Q: The target is a DZANK-type domain-containing protein: MATYKQPCHHCSTYIESDARFCPECGSYSPFGYSCPTCLSAIKKGWSLCAGCGRSLIITCPNCGQESFVQEKCQACGVSLMRRCENSRCRELQFFENTKCTACGKKIKK

The starting binder is: NHHSAAARAARLRQRIRRFMRGIRYVYRFIKRARRQKSAGRKAKIRMYKKDMREMIAILKKLAAQTEDKELKKEVKEFIKEKRKVLKEQ

Folding the sequences together gives this model.
């Protein structure tokens, strides 16, 4: 029996509807987005994360326009990511995170 | 034909970088799951590790196809570093 397929939200390739990642583009949220704080599934257009309650709309620090919590500002294209200051970690994370999602250490502004 | 080797090479480099980004998400999911100490966290970590192994396999295949030597080196070091999480409990 053929499995149901849906287009990946990020690259439009049709993939299995139960896929956890897109084998074409590598997205780990092929049918949406992940909250930058708690990693719960979120949708563009939501104002609050259902998993942790954080705002999903931010003010871009470069252009001042509102943007969804994605890797680049939807208005000006500047990166909204920064590296964790922990030298043993250095993982990219969303600029507003107060704790690194990989190592858990507090992040200075 | 400027859908040419150069255009295909650029698309391949972009796909490689997208896979590295996806693997970074899985890495963060594993690290957070380890800290949460919730019911079912071990099963979630096993699932994430399985996905990461599959994504690394794809990334290796893509990296083998590019002629960009600097990117190949970057991918090799990336995989070496991220794979460490697969050996943690």
């Amino acid at each position: 029996m053929a499995t149901y397929k849906q287009p990946c939200h990020h690259c439009s390739t049709y993939i299995e509807s139960d896929a956890r990642f897109c084998p074409e583009c590598g997205s780990y949220s092929p049918f949406g987005y992940s909250c930058p704080t708690c990693l719960s599934a979120i949708k563009k257009g939501w104002s609050l994360c259902a998993g942790c309650g954080r705002s999903l709309i931010i003010t871009c620090p470069n252009c001042g326009q509102e943007s969804f919590v994605q890797e680049k500002c939807q208005a000006c294209g500047v990166s909204l990511m920064r590296r964790c200051e922990n030298s043993r970690c250095r993982e990219l994370q969303f600029f507003e995170n107060t704790k690194c999602t990989a190592c858990g250490k507090k992040i200075k502004k | 034909n400027h859908h040419s080797a150069a255009a295909r090479a650029a698309r391949l480099r972009q796909r490689i970088r997208r896979f590295m980004r996806g693997i970074r998400y899985v890495y963060r999911f594993i690290k957070r799951a380890r800290r949460q100490k919730s019911a079912g966290r071990k099963a979630k970590i096993r699932m994430y590790k399985k996905d990461m192994r599959e994504m690394i396999a794809i990334l290796k295949k893509l990296a083998a196809q590019t002629e960009d030597k600097e990117l190949k080196k970057e991918v090799k070091e990336f995989i070496k570093e991220k794979r460490k999480v697969l050996k943690e409990q």

Every structure and effect described here is computed, not measured.

The first round is Phe29Trp+Met47Trp. Binder Phe29 touches target Tyr28 and Leu39, and Met47 touches target Arg20. Is this beneficial for binding?

A: No, it is predicted to be detrimental, so the start remains the parent sequence. The binder shifts, with Trp29 against target Ser40 and Trp47 still against target Arg20. Either larger ring may fit poorly.

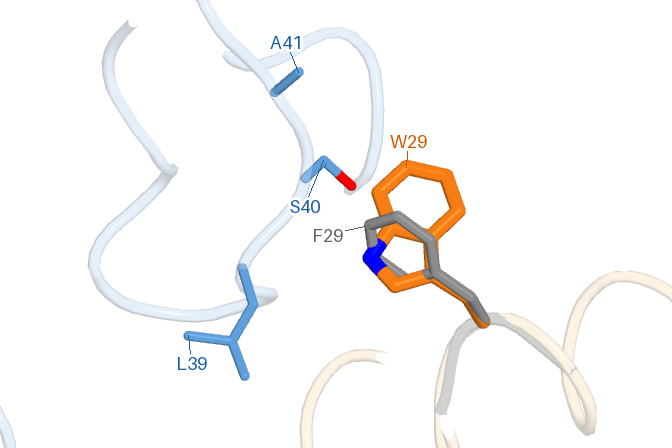
Phe29Trp, with the old side chain gray, the new one orange, and target Leu39, Ser40 and Ala41 blue. Here and below, any dashes link polar atoms that lie close in one sampled model; the description keeps to bonds found in a majority of the models.

Q: Binder Arg15 forms a salt bridge with target Glu24 and hydrogen-bonds to the backbone there, while Val26 touches target Tyr28. Does Arg15Leu+Val26Tyr weaken or strengthen the association?

A: It greatly weakens the predicted association, leaving no reliable pose. Leucine cannot make arginine's polar bonds, and tyrosine may crowd the site.

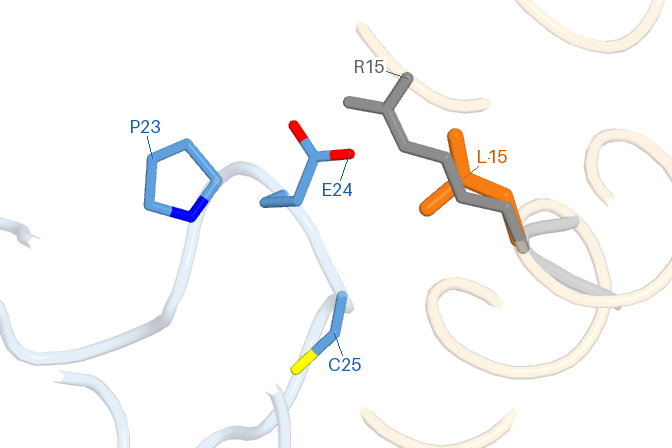
Arg15Leu, overlaid on the earlier pose beside target Pro23, Glu24 and Cys25.

Q: Phe29Asn removes the ring lying against target Tyr28 and Leu39. Is binding increased, decreased or unchanged?

A: Greatly increased in the prediction, and this becomes the parent sequence. Asn29 makes no lasting contact, but the binder shifts and its Arg18 gains a salt bridge with target Glu91. Losing the ring may let the first helix settle better.

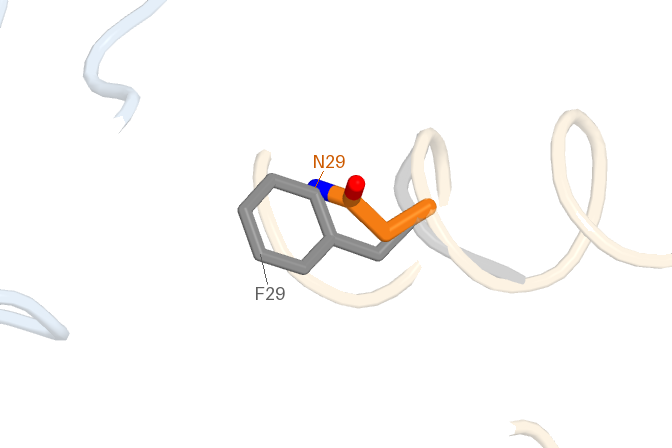
Phe29Asn, with no target residue near enough to draw.

Q: Binder Arg17 now touches target Cys89, Arg21 pairs with target Glu91, Tyr25 lies against target Tyr28 and Leu39, and Arg28 bonds to the target's Cys38 backbone. Where does Arg17Trp+Arg21Leu+Tyr25Leu+Arg28Leu land relative to the parent sequence?

A: Far below it, as modelled. The leucines find contacts in a shifted pose, but Trp17 has no stable partner and binder Arg18 loses its salt bridge. Hydrophobic contact seems a poor substitute for this polar network.

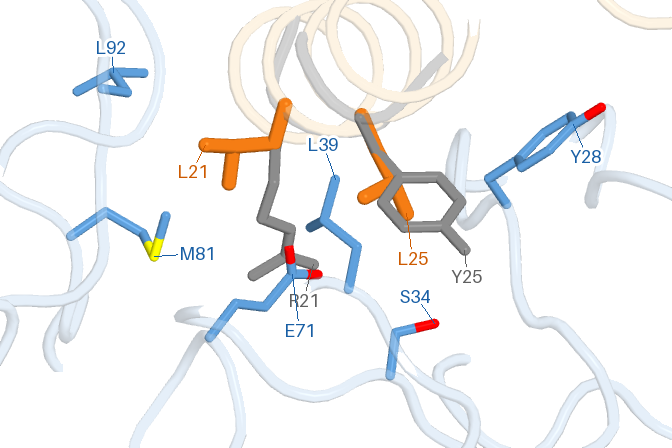
Arg21Leu+Tyr25Leu among target Tyr28, Leu39, Glu71 and Met81.

Q: Arg15Asn+Arg17Ala+Arg18Pro+Tyr25Gln replaces partners of target Glu24, Cys89, Glu91 and Leu39, respectively. Can it be regarded as beneficial?

A: No, it is predicted to be very detrimental. Gln25 touches target Tyr28, while the other three only graze the target. Losing two salt bridges probably hurts, and proline may distort the helix.

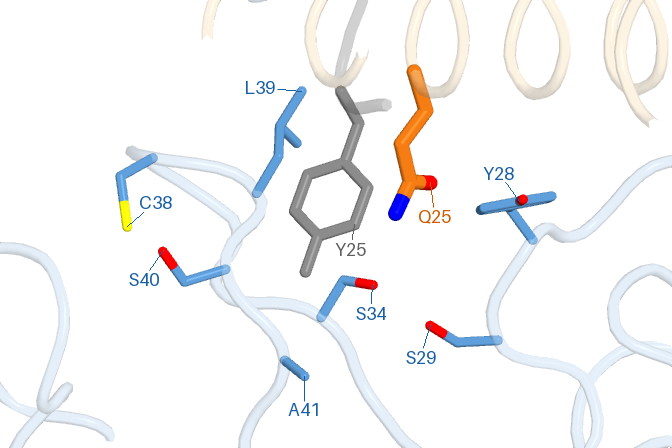
Tyr25Gln near target Tyr28, Cys38, Leu39 and Ser40.

Q: Binder Phe19 covers the target loop from Pro23 to Gly26, while binder Arg83 has no regular partner. Does Phe19Leu+Arg83Glu weaken or strengthen binding?

A: It strengthens predicted binding, and both changes are kept. Leu19 merely brushes that loop and Glu83 stays free of the target, so the contacts do not explain the gain.

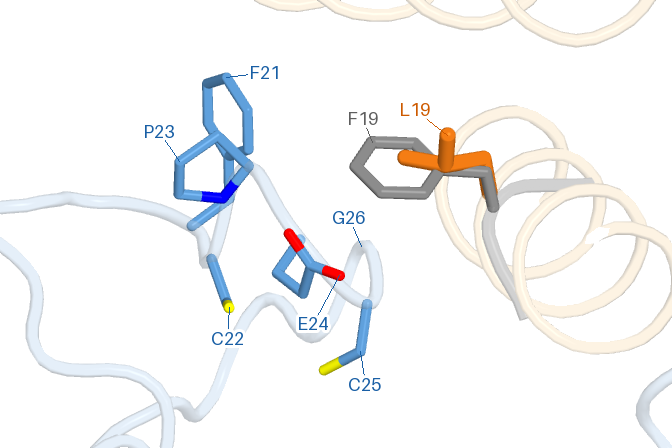
Phe19Leu beside the target stretch from Phe21 to Gly26.

Q: Binder Arg18 and Arg21 pair with target Glu91, Val26 touches target Tyr28, and Asp51 pairs with target Arg20. How would you classify binding after Arg18Lys+Arg21Tyr+Val26Lys+Asp51Leu?

A: Sharply decreased in the prediction, with no dependable placement. Removing the charges at binder positions 21 and 51 could undo anchors on two helices.

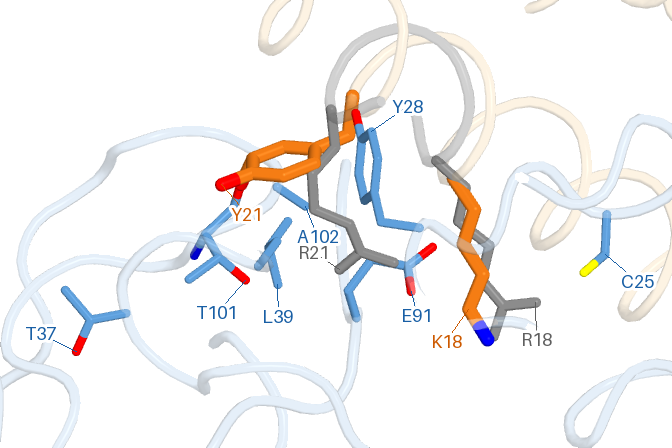
Arg18Lys+Arg21Tyr with target Cys25, Leu39, Glu91 and Thr101.

Q: Arg15Val+Arg18Tyr replaces arginines paired with target Glu24 and Glu91. Where does it land?

A: Far below the parent sequence in predicted binding, and its pose is uncertain. Neither replacement is charged, which suggests that at least one of these salt bridges matters.

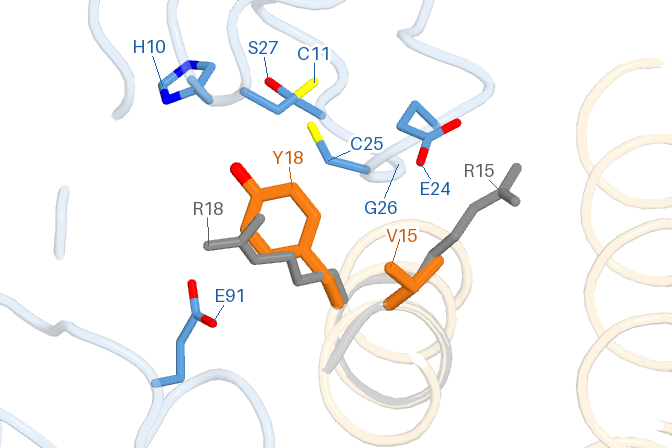
Arg15Val+Arg18Tyr, overlaid on the earlier pose near target Glu24, Cys25 and Glu91.

Q: Binder Arg28 hydrogen-bonds to the target's Cys38 backbone. Is Arg28Tyr beneficial?

A: No, it is computed to be detrimental. The tyrosine finds no lasting contact, probably because its rigid ring cannot reach the backbone as flexible arginine does.

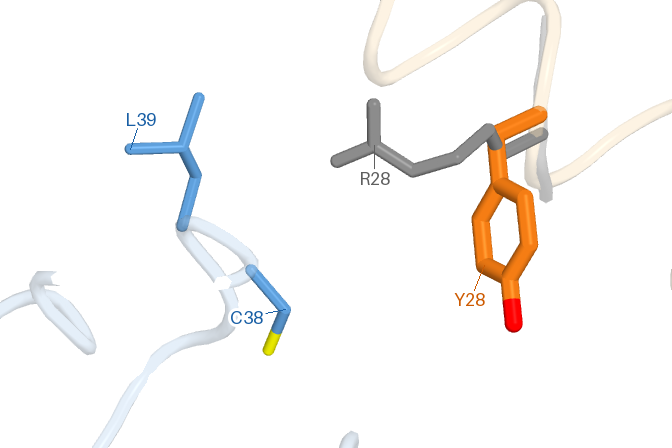
Arg28Tyr near target Cys38 and Leu39.

Q: Binder Gln14 hydrogen-bonds to target Glu91, Leu19 brushes the target's Pro23 loop, and Arg34 and Arg46 lack regular partners. Does Gln14Arg+Leu19Phe+Arg34Gln+Arg46Ala weaken or strengthen the association?

A: It strengthens the modelled association, and all four changes enter the parent sequence. Arg14 lies against target Arg90, despite the like charge of target Arg83 nearby, and Phe19 covers its loop again. Binder Ile58 regains target Phe21, though Arg21 loses its salt bridge. Fuller packing may help, but no single change can be credited.

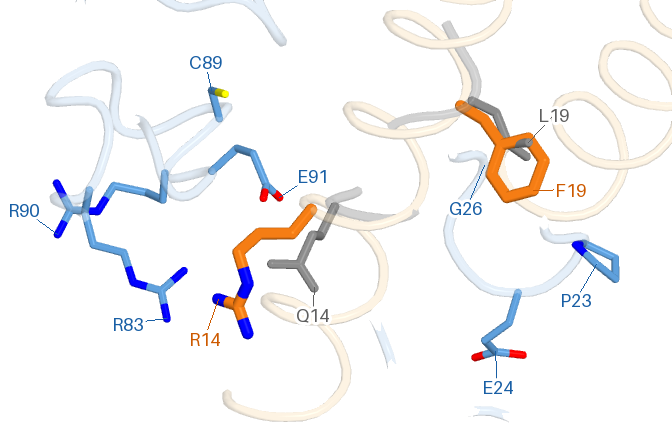
Gln14Arg+Leu19Phe with target Pro23, Glu24, Arg83, Arg90 and Glu91.

Q: Binder Met47 rests against target Arg20. With Met47Trp alone, is binding increased, decreased or unchanged?

A: Predicted binding is greatly decreased. Trp47 still touches target Arg20, so the contacts give no explanation, although its bulk may be awkward.

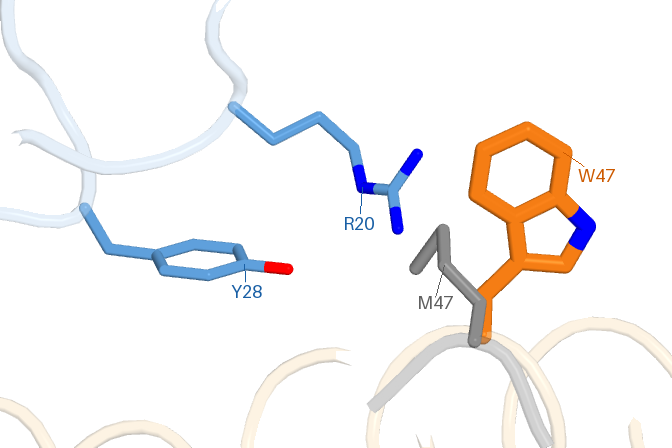
Met47Trp beside target Arg20 and Tyr28.

Q: Binder Arg17 bonds to the backbone of target Arg88, a residue that binder Leu71 grazes. Asp51 pairs with target Arg20, and Glu54 touches target Phe21. Where does Arg17Ser+Asp51Glu+Glu54Val+Leu71Phe land?

A: Far below the parent sequence in the prediction, without a trustworthy pose. Serine may be too short and glutamate too long to preserve the old bonds, but the four effects cannot be separated.

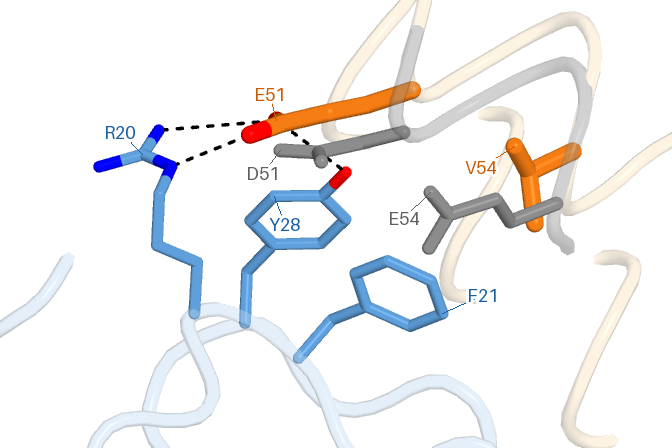
Asp51Glu+Glu54Val near target Arg20, Phe21 and Tyr28.

Q: Binder Arg14 touches target Arg90, while Met52 has no stable target contact. Does Arg14Asn+Met52Tyr count as beneficial?

A: No, it is expected to be strongly detrimental. Asn14 skims target Glu91 and Ala102, Tyr52 finds no partner, and binder Arg15 and Arg17 each lose a bond to the target backbone. Either change might unsettle the first helix.

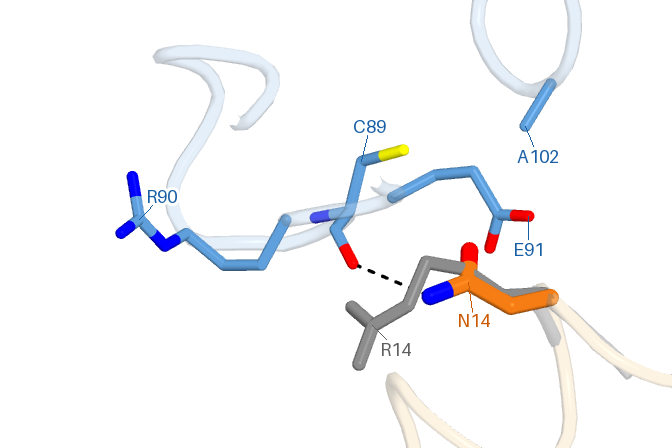
Arg14Asn with target Cys89, Arg90, Glu91 and Ala102.

Q: Binder Arg13 touches target Arg88, and Tyr25 spans target Tyr28, Leu39 and Ser40. Does Arg13Gln+Tyr25Leu weaken or strengthen binding?

A: It weakens predicted binding considerably. Gln13 loses contact, Leu25 retains only target Leu39, and binder Arg24 loses its bond to target Thr101. The broad tyrosine ring may help position neighbouring arginines.

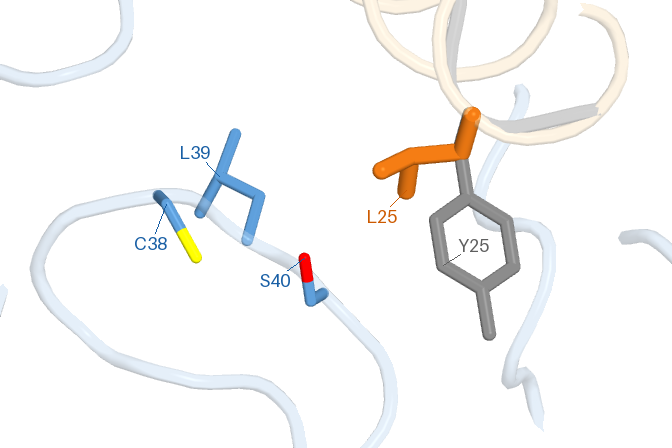
Tyr25Leu beside target Cys38, Leu39 and Ser40.

Q: Binder Arg17, Arg18 and Arg21 bond to target Arg88, Glu91 and Thr101, respectively, and Met55 touches target Phe21 and Gly26. How would you classify binding with Arg17Glu+Arg18Asn+Arg21Pro+Met55Ile?

A: Greatly decreased, as computed, and no clear pose emerges. Removing three arginines while putting proline into the helix plausibly dismantles that face.

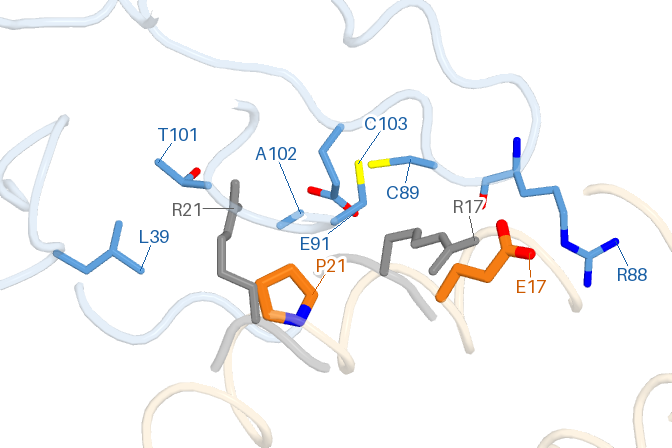
Arg17Glu+Arg21Pro near target Arg88, Glu91, Thr101 and Ala102.

Q: Binder Asp51 forms a salt bridge with target Arg20 and a hydrogen bond with target Tyr28. Where does Asp51Asn land?

A: Far below the parent sequence in predicted binding. Asn51 keeps the hydrogen bond but loses target Arg20. Since the two side chains are nearly the same size, the missing charge is the likely cause.

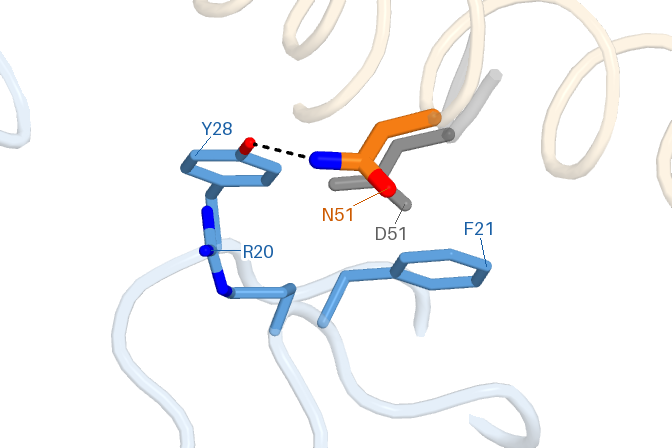
Asp51Asn with target Arg20, Phe21 and Tyr28.

Q: Which design is best overall?

A: The one from round ten, carrying Gln14Arg+Phe29Asn+Arg34Gln+Arg46Ala+Arg83Glu. It is predicted to bind far better than the start, with a confidently modelled interface. Its sequence is: NHHSAAARAARLRRRIRRFMRGIRYVYRNIKRAQRQKSAGRKAKIAMYKKDMREMIAILKKLAAQTEDKELKKEVKEFIKEKEKVLKEQ

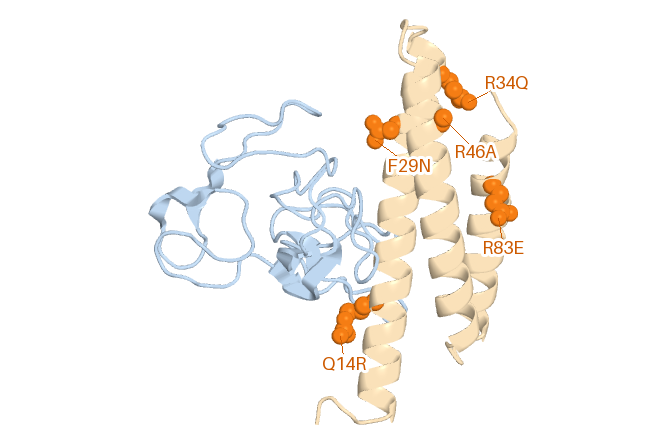
The final complex, with the target pale blue, the binder pale orange, and side chains that differ from the start as orange spheres.

Q: What does this target want from a binder?

A: The predictions favor an arginine-rich first helix. Binder Arg15 and Arg18 pair with target Glu24 and Glu91, while binder Arg17, Arg21, Arg24 and Arg28 hydrogen-bond to target loops. Tyr25 supplies a broad ring against target Tyr28 and Leu39. Except for Arg28, this evidence comes from combined changes or contacts alone. Binder Phe19 covers the target's Pro23 loop, though leucine there also appears in an improved design. At position 29, small, polar asparagine is favored over an aromatic ring.

On the second helix, the predictions favor negatively charged Asp51 facing target Arg20, with hydrophobic Met55 and Ile58 against target Phe21. They disfavor neutralizing Asp51, tryptophan at 47, tyrosine at binder position 28, and combinations that trade the interface arginines for hydrophobic residues or proline.